Designing a minibinder against a VapA/VapB family virulence-associated protein from Pseudomonadota

Target sequence: MDDAKLNFDPNLAAREFANSMAGLLAQDQINAATADMLGAAAANQYPAKCSIISAIFYLRFTIEVTADRGYGRVLKTFTGNAGGISSPGGGALFGTVFTNDINRLYAETVSFQFNSSPVMLNVNFFSKGHAFLGNYMSGGVSTVGGTGGGSGHWK

Starting binder: NEARERYYQAAAKEIFELVQYGFYDEALRLIDEAEAVAKRYPDDPISQEFLEFLADMREDTEERKARAQ

The predicted pose of the binder on its target:
Amino acid sequence: MDDAKLNFDPNLAAREFANSMAGLLAQDQINAATADMLGAAAANQYPAKCSIISAIFYLRFTIEVTADRGYGRVLKTFTGNAGGISSPGGGALFGTVFTNDINRLYAETVSFQFNSSPVMLNVNFFSKGHAFLGNYMSGGVSTVGGTGGGSGHWK
Amino acid sequence: NEARERYYQAAAKEIFELVQYGFYDEALRLIDEAEAVAKRYPDDPISQEFLEFLADMREDTEERKARAQ
Repeated sequence: MDDAKLNFDPNLAAREFANSMAGLLAQDQINAATADMLGAAAANQYPAKCSIISAIFYLRFTIEVTADRGYGRVLKTFTGNAGGISSPGGGALFGTVFTNDINRLYAETVSFQFNSSPVMLNVNFFSKGHAFLGNYMSGGVSTVGGTGGGSGHWK
Repeated sequence: NEARERYYQAAAKEIFELVQYGFYDEALRLIDEAEAVAKRYPDDPISQEFLEFLADMREDTEERKARAQ
């Protein structure tokens, strides 16, 4: 995988979060979460794979942190459903979870926000207080485009 | 029919966003509103599928609201 396929725009993720939360959270809460989202690439890395199932009214995300970059042994699984516009499609995406506290990510994630383009998938994980806990990044999904969010958890 | 499907999809997206950010009472109100619309067209298969989706979303939203209290 070359660096162009990891050309994630964290400013897009932060803007979509801020737009979604405008009028719902205090601006200082929004600013704190977006600042953390912009710094996520420097966090610890954990190999992970993702699949997305498109239904008529929602997308189902499954993200699995694995023991290594062979992506075989699953250690923890995130599931979440989101609204969003998508094309039909499938298959697994292979990427990385970035977080400075993997155990907090597992324990406290209650929601997520995604950004998808032909070259990048980004999924951002949030706590009950809307703190940014980490993200998932991979190469793109030609069959899932746009942004959205929903609830989800690790188990 | 196409306008109705677009309404259902937009409502679903908004419900997910409200639940995502913890606005459960607002999500339940939107679920009620969308349900009333879908029930006006019960013979339409897309309305039937949407009603099933709304029932699942209501159950999930109420469970999350209970855990947050």

All structures and binding outcomes here were computed predictions, and none was checked by experiment.

1. The first replacement, p.Met57Phe, was in binder helix 3, where methionine had no steady contact with the target. It was predicted to improve binding over the starting design, and this variant became the reference, the best design so far and the basis for further replacements. The new ring made no steady target contact either, so the contacts did not explain the gain.

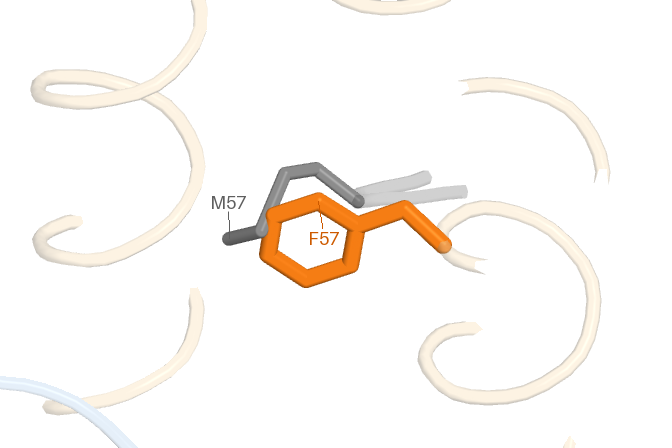
The p.Met57Phe site, with the old side chain gray and the new one orange; target residues, blue in close-ups, were too distant to draw. Here and below, any dashes link polar atoms that lie close in one sampled model; some don't hold up in repeat predictions, and the text doesn't count them.

2. In p.Phe53Tyr, a hydroxyl was added to a helix 3 ring that rested against target Phe57 and Tyr58. This was predicted to impair binding severely, and the reference stayed. The variant could not be placed reliably on the target, perhaps because the aromatic cluster offered the hydroxyl neither room nor a hydrogen-bond partner.

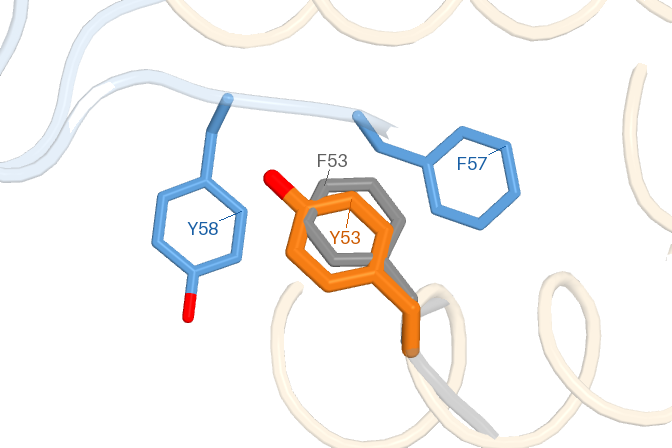
The p.Phe53Tyr variant laid onto the reference pose, beside target Phe57 and Tyr58.

3. The same contact with target Phe57 and Tyr58 was made aliphatic by p.Phe53Leu. Binding was predicted to suffer, so phenylalanine remained. Leucine still touched both rings, and binder Arg64 gained a hydrogen bond to target Ser151, but the smaller side chain probably fitted the aromatic pair less well.

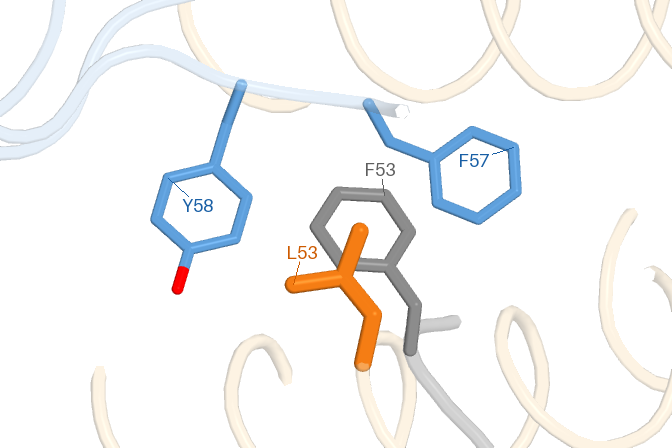
The p.Phe53Leu replacement with target Phe57 and Tyr58.

4. On helix 1, p.Gln20Tyr replaced a glutamine that lay against target Gly149 and Gly150 and hydrogen-bonded to the backbone of Phe112 and Gly150. Predicted binding was essentially unchanged, and the variant was not kept. Tyrosine touched target Ser111, Phe112, Gln113, Phe126, His130 and both glycines, while binder Arg64 bonded to target Ser151. The wider packing may only have offset the lost backbone bonds.

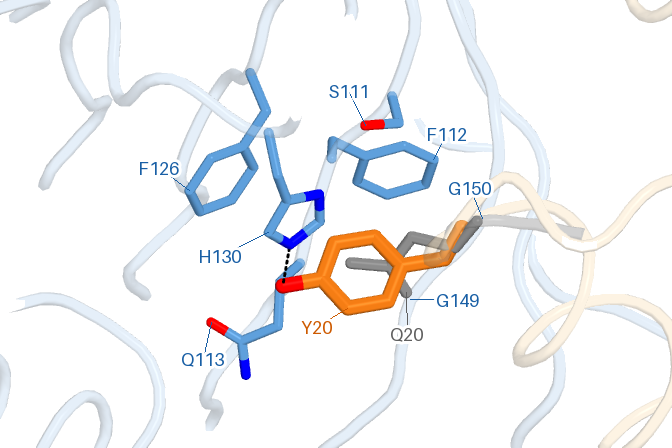
The p.Gln20Tyr replacement among target Ser111, Phe112, Gln113, Phe126, His130, Gly149 and Gly150.

5. With p.Phe16Thr, helix 1 exchanged a ring covering target Tyr58, Asn81, Ala82 and Gly83 for a small polar group. The variant was predicted to impair binding and was dropped. Threonine reached only Gly83, bonding to its backbone, and binder Gln9 lost its bond to target Ile56. New helix 3 contacts with target Ile56, Asn81 and Ser151 apparently could not make up for the missing ring.

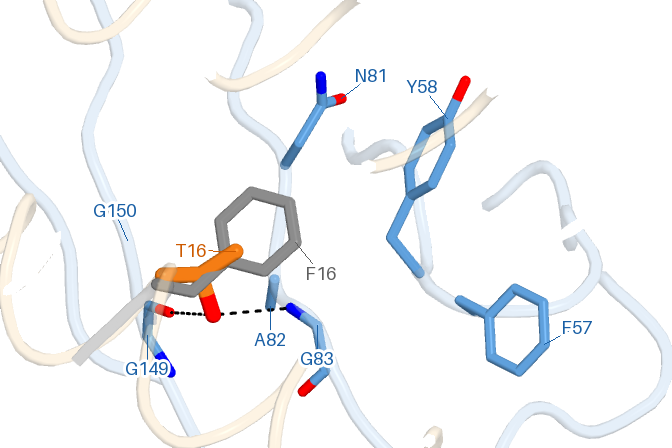
The p.Phe16Thr replacement with nearby target residues, including Tyr58, Asn81, Ala82 and Gly83.

6. Next, p.Ala11Val enlarged a helix 1 residue that had no lasting target contact. The prediction was improved binding, and Val11 joined binder Phe57 in the reference. Valine also stayed off the interface. Altered packing within the binder was a possible cause, but the target contacts gave no explanation.

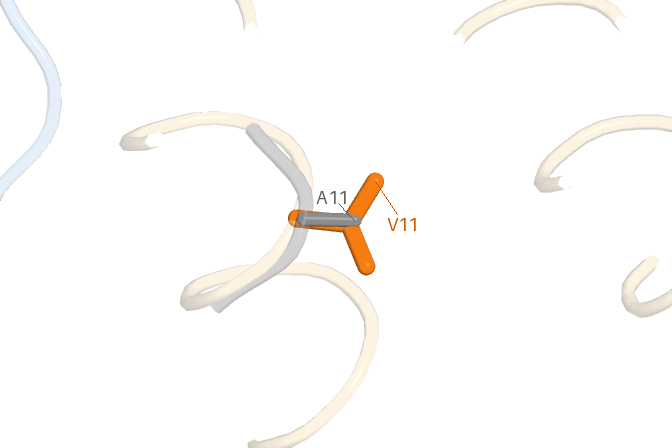
The p.Ala11Val site, with no target residue near enough to draw.

7. In p.Glu5Arg + p.Arg64Asp, two charges were reversed: Glu5 in helix 1 had grazed target Ile56, and Arg64 in helix 3 had leaned on target Ser151. The pair was predicted to improve binding greatly, and both entered the reference. Arg5 still only grazed Ile56, whereas Asp64 hydrogen-bonded to Ser151. Binder Arg67 now met target His153, and backbone hydrogen bonds linked binder Gln20 and Ala68 to target Ser111 and Lys128, respectively, although binder Ile46 lost touch with Ile56. The end of helix 3 may have settled more closely, but neither replacement could be credited alone.

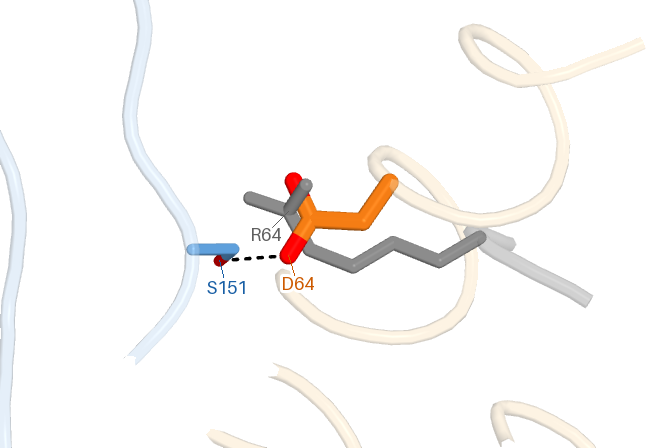
The p.Arg64Asp replacement beside target Ser151.

8. Two helix 1 aromatics changed in p.Tyr8Thr + p.Phe16Arg. Tyr8 had touched target Phe57, and Phe16 had covered target Tyr58 and Asn81 to Gly83. A large impairment of binding was predicted, and the pair was discarded. No dependable bound arrangement emerged. Removing two rings and bringing a charge to a largely nonpolar contact were plausible causes, though their shares could not be separated.

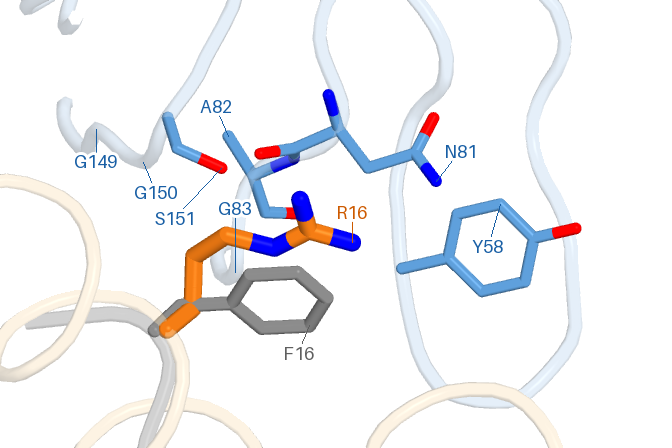
The p.Phe16Arg replacement laid onto the reference pose, near target Tyr58, Asn81 to Gly83 and Gly149 to Ser151.

9. The replacement p.Asp64Ala removed the helix 3 carboxylate that bonded to target Ser151. It left predicted binding about the same, and the reference retained Asp64. Alanine only brushed the serine, which suggested that the hydrogen bond was dispensable. The gain in variant 7 might instead have come from losing Arg64, from the change at position 5, or from both.

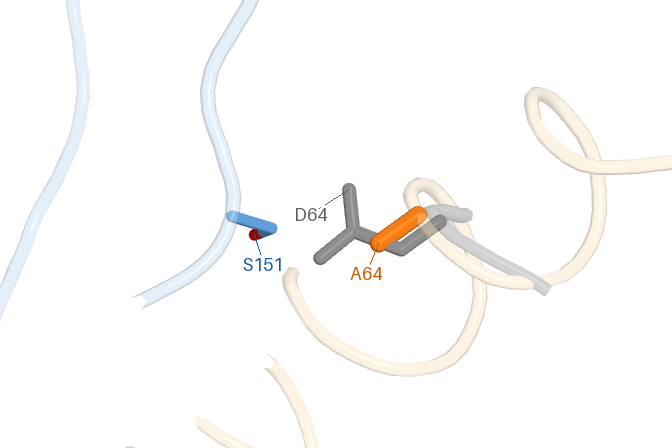
The p.Asp64Ala replacement beside target Ser151.

10. Before p.Gln20Phe, the helix 1 glutamine lay against target Gly149 and Gly150, with a backbone hydrogen bond to Ser111. This replacement was predicted to impair binding and was not adopted. Phenylalanine touched the same target residues as tyrosine had, plus Met21, and made a backbone bond to His130; binder Gln69 gained one to target Lys128. Despite the added contacts, the site may have preferred a polar group, which glutamine and tyrosine both carry, although tyrosine was tested on an earlier reference.

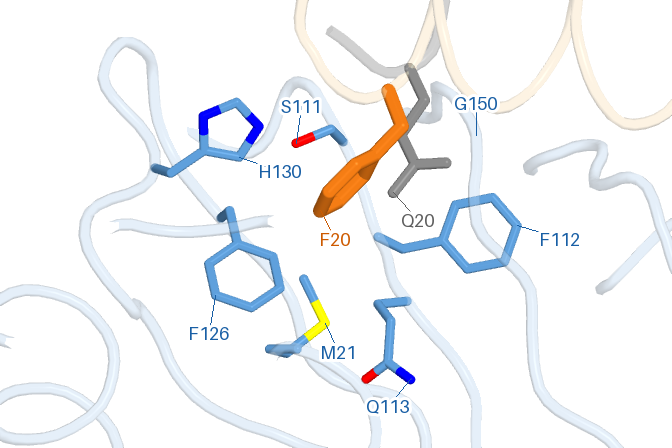
The p.Gln20Phe replacement among target Met21, Ser111, Phe112, Gln113, Phe126, His130 and Gly150.

11. In helix 1, p.Gln9Arg changed a residue that hydrogen-bonded to the backbone of target Ile56 and rested on target Phe57. Predicted binding was impaired, so Gln9 stayed. Arginine preserved both interactions and also reached target Ile85. The contacts did not account for the loss, though a bulky charged group may have been costly beside these nonpolar residues.

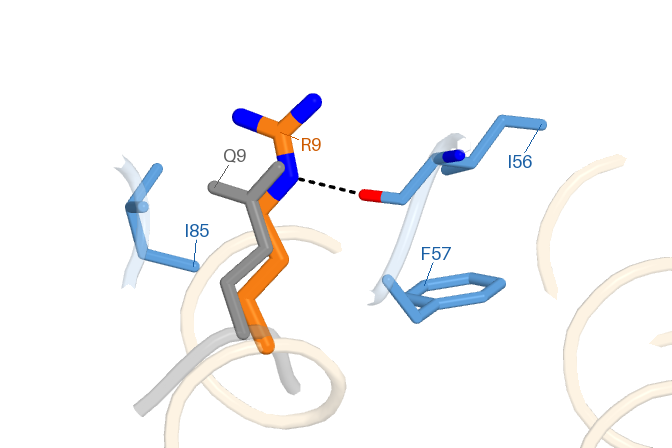
The p.Gln9Arg replacement with target Ile56, Phe57 and Ile85.

12. The variant p.Phe16Tyr + p.Arg67Pro altered the helix 1 ring over target Tyr58 and Asn81 to Gly83, along with the helix 3 arginine against target His153. Together they were predicted to impair binding, and neither was kept. Tyrosine held the same contacts, but proline merely skimmed target Lys128, to which binder Ala68 lost its bond. Binder Ile46 regained target Ile56. Proline may have distorted the helix end, though a cost from the hydroxyl could not be excluded.

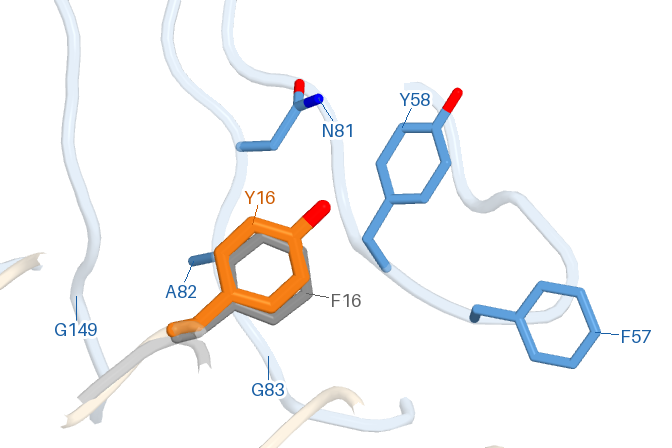
The p.Phe16Tyr replacement with target Phe57, Tyr58, Asn81 to Gly83 and Gly149.

13. Both residues changed in p.Gln9Tyr + p.Phe50Leu had touched target Phe57, from helices 1 and 3 respectively, and Gln9 had also bonded to the target Ile56 backbone. Binding was predicted to be strongly impaired, leaving the reference in place. Tyrosine met target Ile56, Phe57 and Ile85 without that bond. Binder Leu50 and Ala12 contacted target Phe57, while Arg67 left target His153. Extra bulk on one side of the target ring, less on the other, or both may have shifted the fit.

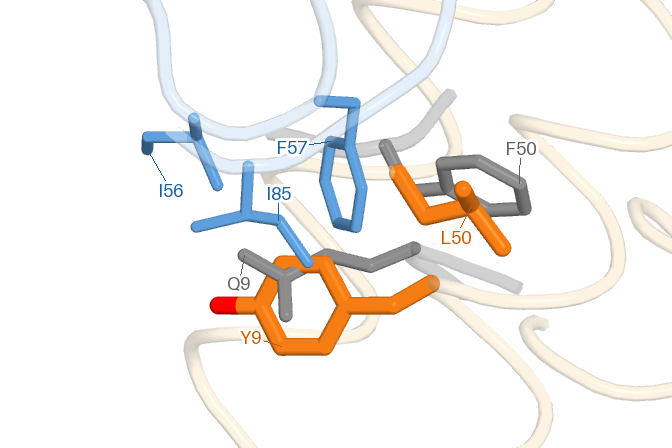
The p.Gln9Tyr + p.Phe50Leu replacements around target Ile56, Phe57 and Ile85.

14. With p.Ile46Asn, an amide took the place of a helix 3 hydrocarbon side chain that sat against target Phe57. The change was predicted to impair binding and was set aside. Asparagine hardly reached the ring, so the likely cost was lost hydrophobic cover.

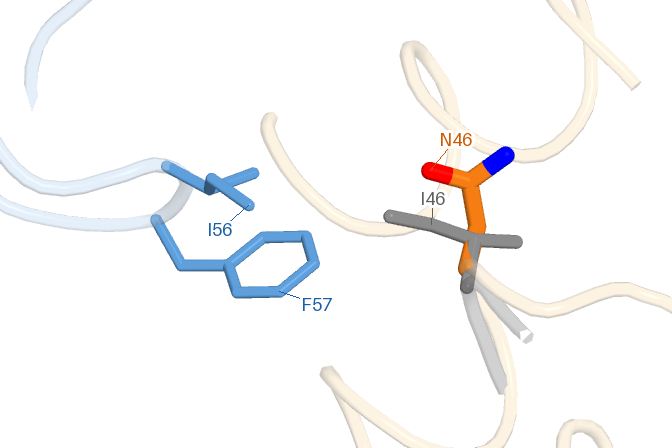
The p.Ile46Asn replacement near target Ile56 and Phe57.

15. In helix 1, p.Ala12Leu enlarged a residue that only lightly touched target Phe57. The predicted impairment of binding was large, and alanine was retained. Leucine pressed against the ring, but binder Gln9 lost both its Ile56 backbone bond and its Phe57 contact on the target, and binder Lys13 came away from target Gly83. The added bulk probably held its neighbors off the surface.

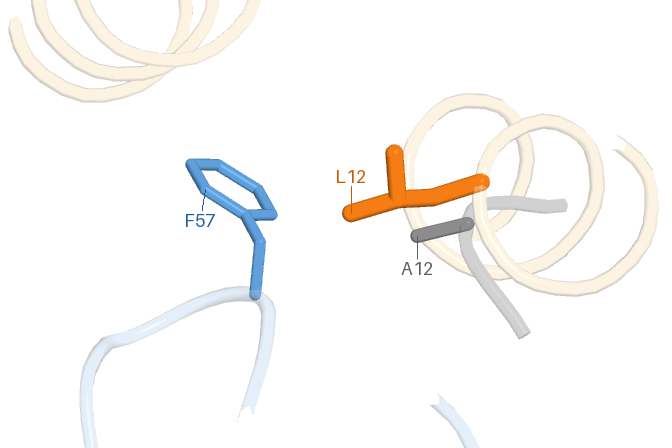
The p.Ala12Leu replacement beside target Phe57.

16. The replacement p.Tyr21Phe took the hydroxyl off a helix 1 ring lying against target His130. No appreciable change in binding was predicted, and Tyr21 stayed. Phenylalanine kept His130 and added target Met21, Leu24 and Leu25, while binder Gln20 lost its backbone bond to target Ser111. These effects may have cancelled.

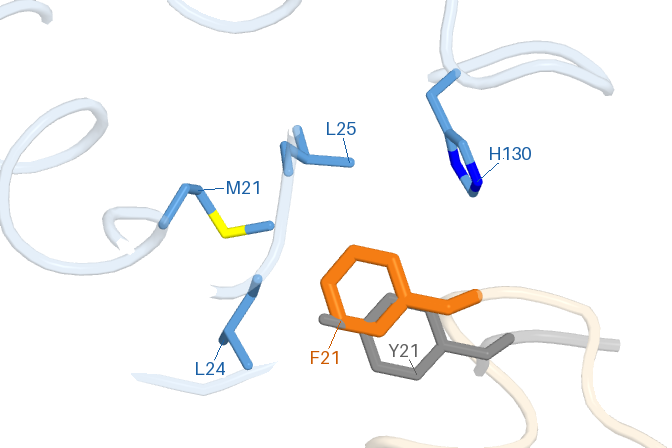
The p.Tyr21Phe replacement with target Met21, Leu24, Leu25 and His130.

17. In p.Gln9Asp, a shorter, acidic residue replaced the helix 1 glutamine that engaged the target's Ile56 backbone and Phe57 ring. Predicted binding held roughly level, and the reference was unchanged. Aspartate made only glancing contact with that ring, without the hydrogen bond, and binder Lys13 lost target Gly83. The bond thus seemed inessential, and the position appeared to accept shortening more readily than enlargement.

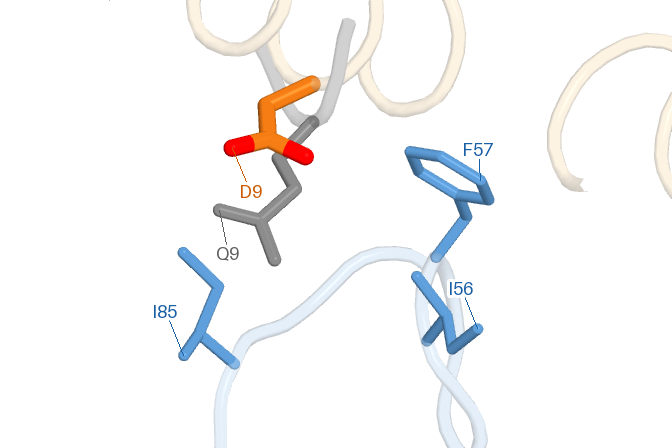
The p.Gln9Asp replacement near target Ile56, Phe57 and Ile85.

18. The helix 1 alanine that skimmed target Phe57 became polar in p.Ala12Asn. This was predicted to impair binding and was not carried forward. Asparagine hydrogen-bonded to the backbone of target Phe57, but binder Gln9 stopped packing against that residue. As with leucine, crowding was the likely cause.

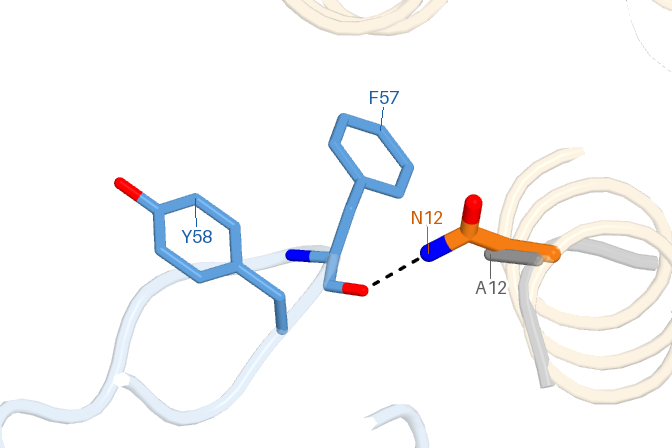
The p.Ala12Asn replacement beside target Phe57 and Tyr58.

19. On helix 3, p.Glu49Phe put a ring where glutamate had lain against target Ile56 and Phe57. Impaired binding was predicted, so Glu49 remained. Phenylalanine touched the same pair and binder Ile46 regained target Ile56, but binder Arg67 lost target His153. The ring may have nudged helix 3 at the expense of its far end.

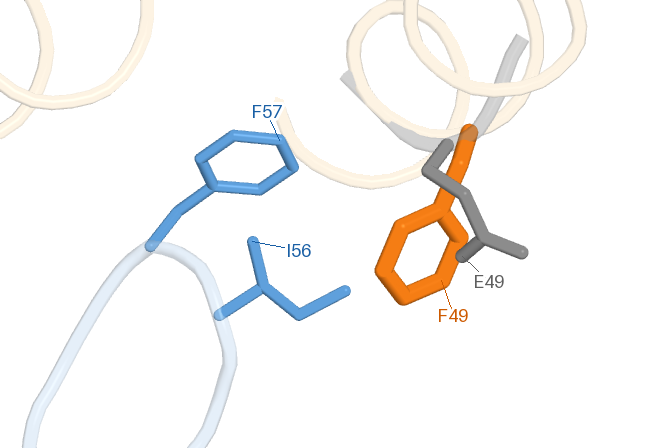
The p.Glu49Phe replacement with target Ile56 and Phe57.

The best design overall was variant 7, carrying p.Glu5Arg + p.Ala11Val + p.Met57Phe + p.Arg64Asp. It was predicted to bind far better than the starting design, with a confidently modelled interface.

Final binder: NEARRRYYQAVAKEIFELVQYGFYDEALRLIDEAEAVAKRYPDDPISQEFLEFLADFREDTEEDKARAQ

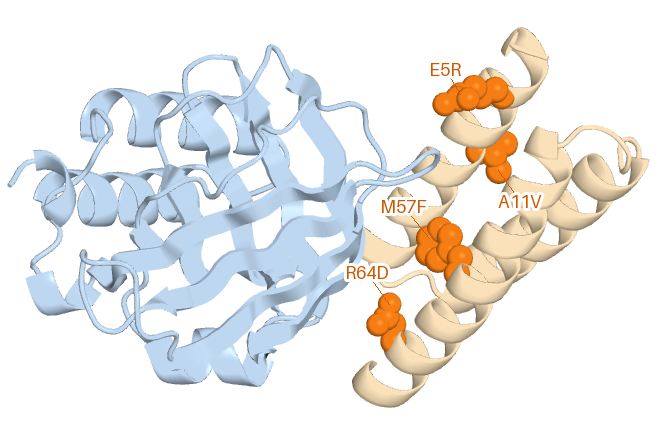
The final complex, with the target pale blue, the binder pale orange and the side chains that differ from the start as orange spheres.

The predictions favored a binder that surrounded target Phe57 with Tyr8, Gln9, Ile46, Glu49, Phe50 and Phe53, and covered target Tyr58 and Asn81 to Gly83 with Phe16. Among the residues tried, they preferred phenylalanine at binder positions 16 and 53, a hydrophobic side chain at 46 and a small alanine at 12. Position 9 accepted glutamine or aspartate, position 20 glutamine or tyrosine near target Gly149 and Gly150, and position 21 tyrosine or phenylalanine against target His130.

They also favored binder Val11 and Phe57 away from the interface, and Arg5 combined with aspartate or alanine at 64. In the best design, binder Arg67 and Ala68 reached target His153 and Lys128, and every variant that lost either contact was predicted to bind less well. The predictions argued against extra bulk at binder positions 9, 12 and 49, a hydroxyl on the ring at 53, phenylalanine at 20 and, less certainly, proline at 67. Preserving the close fit around the target's aromatic pair appeared to matter more than adding contacts or individual hydrogen bonds.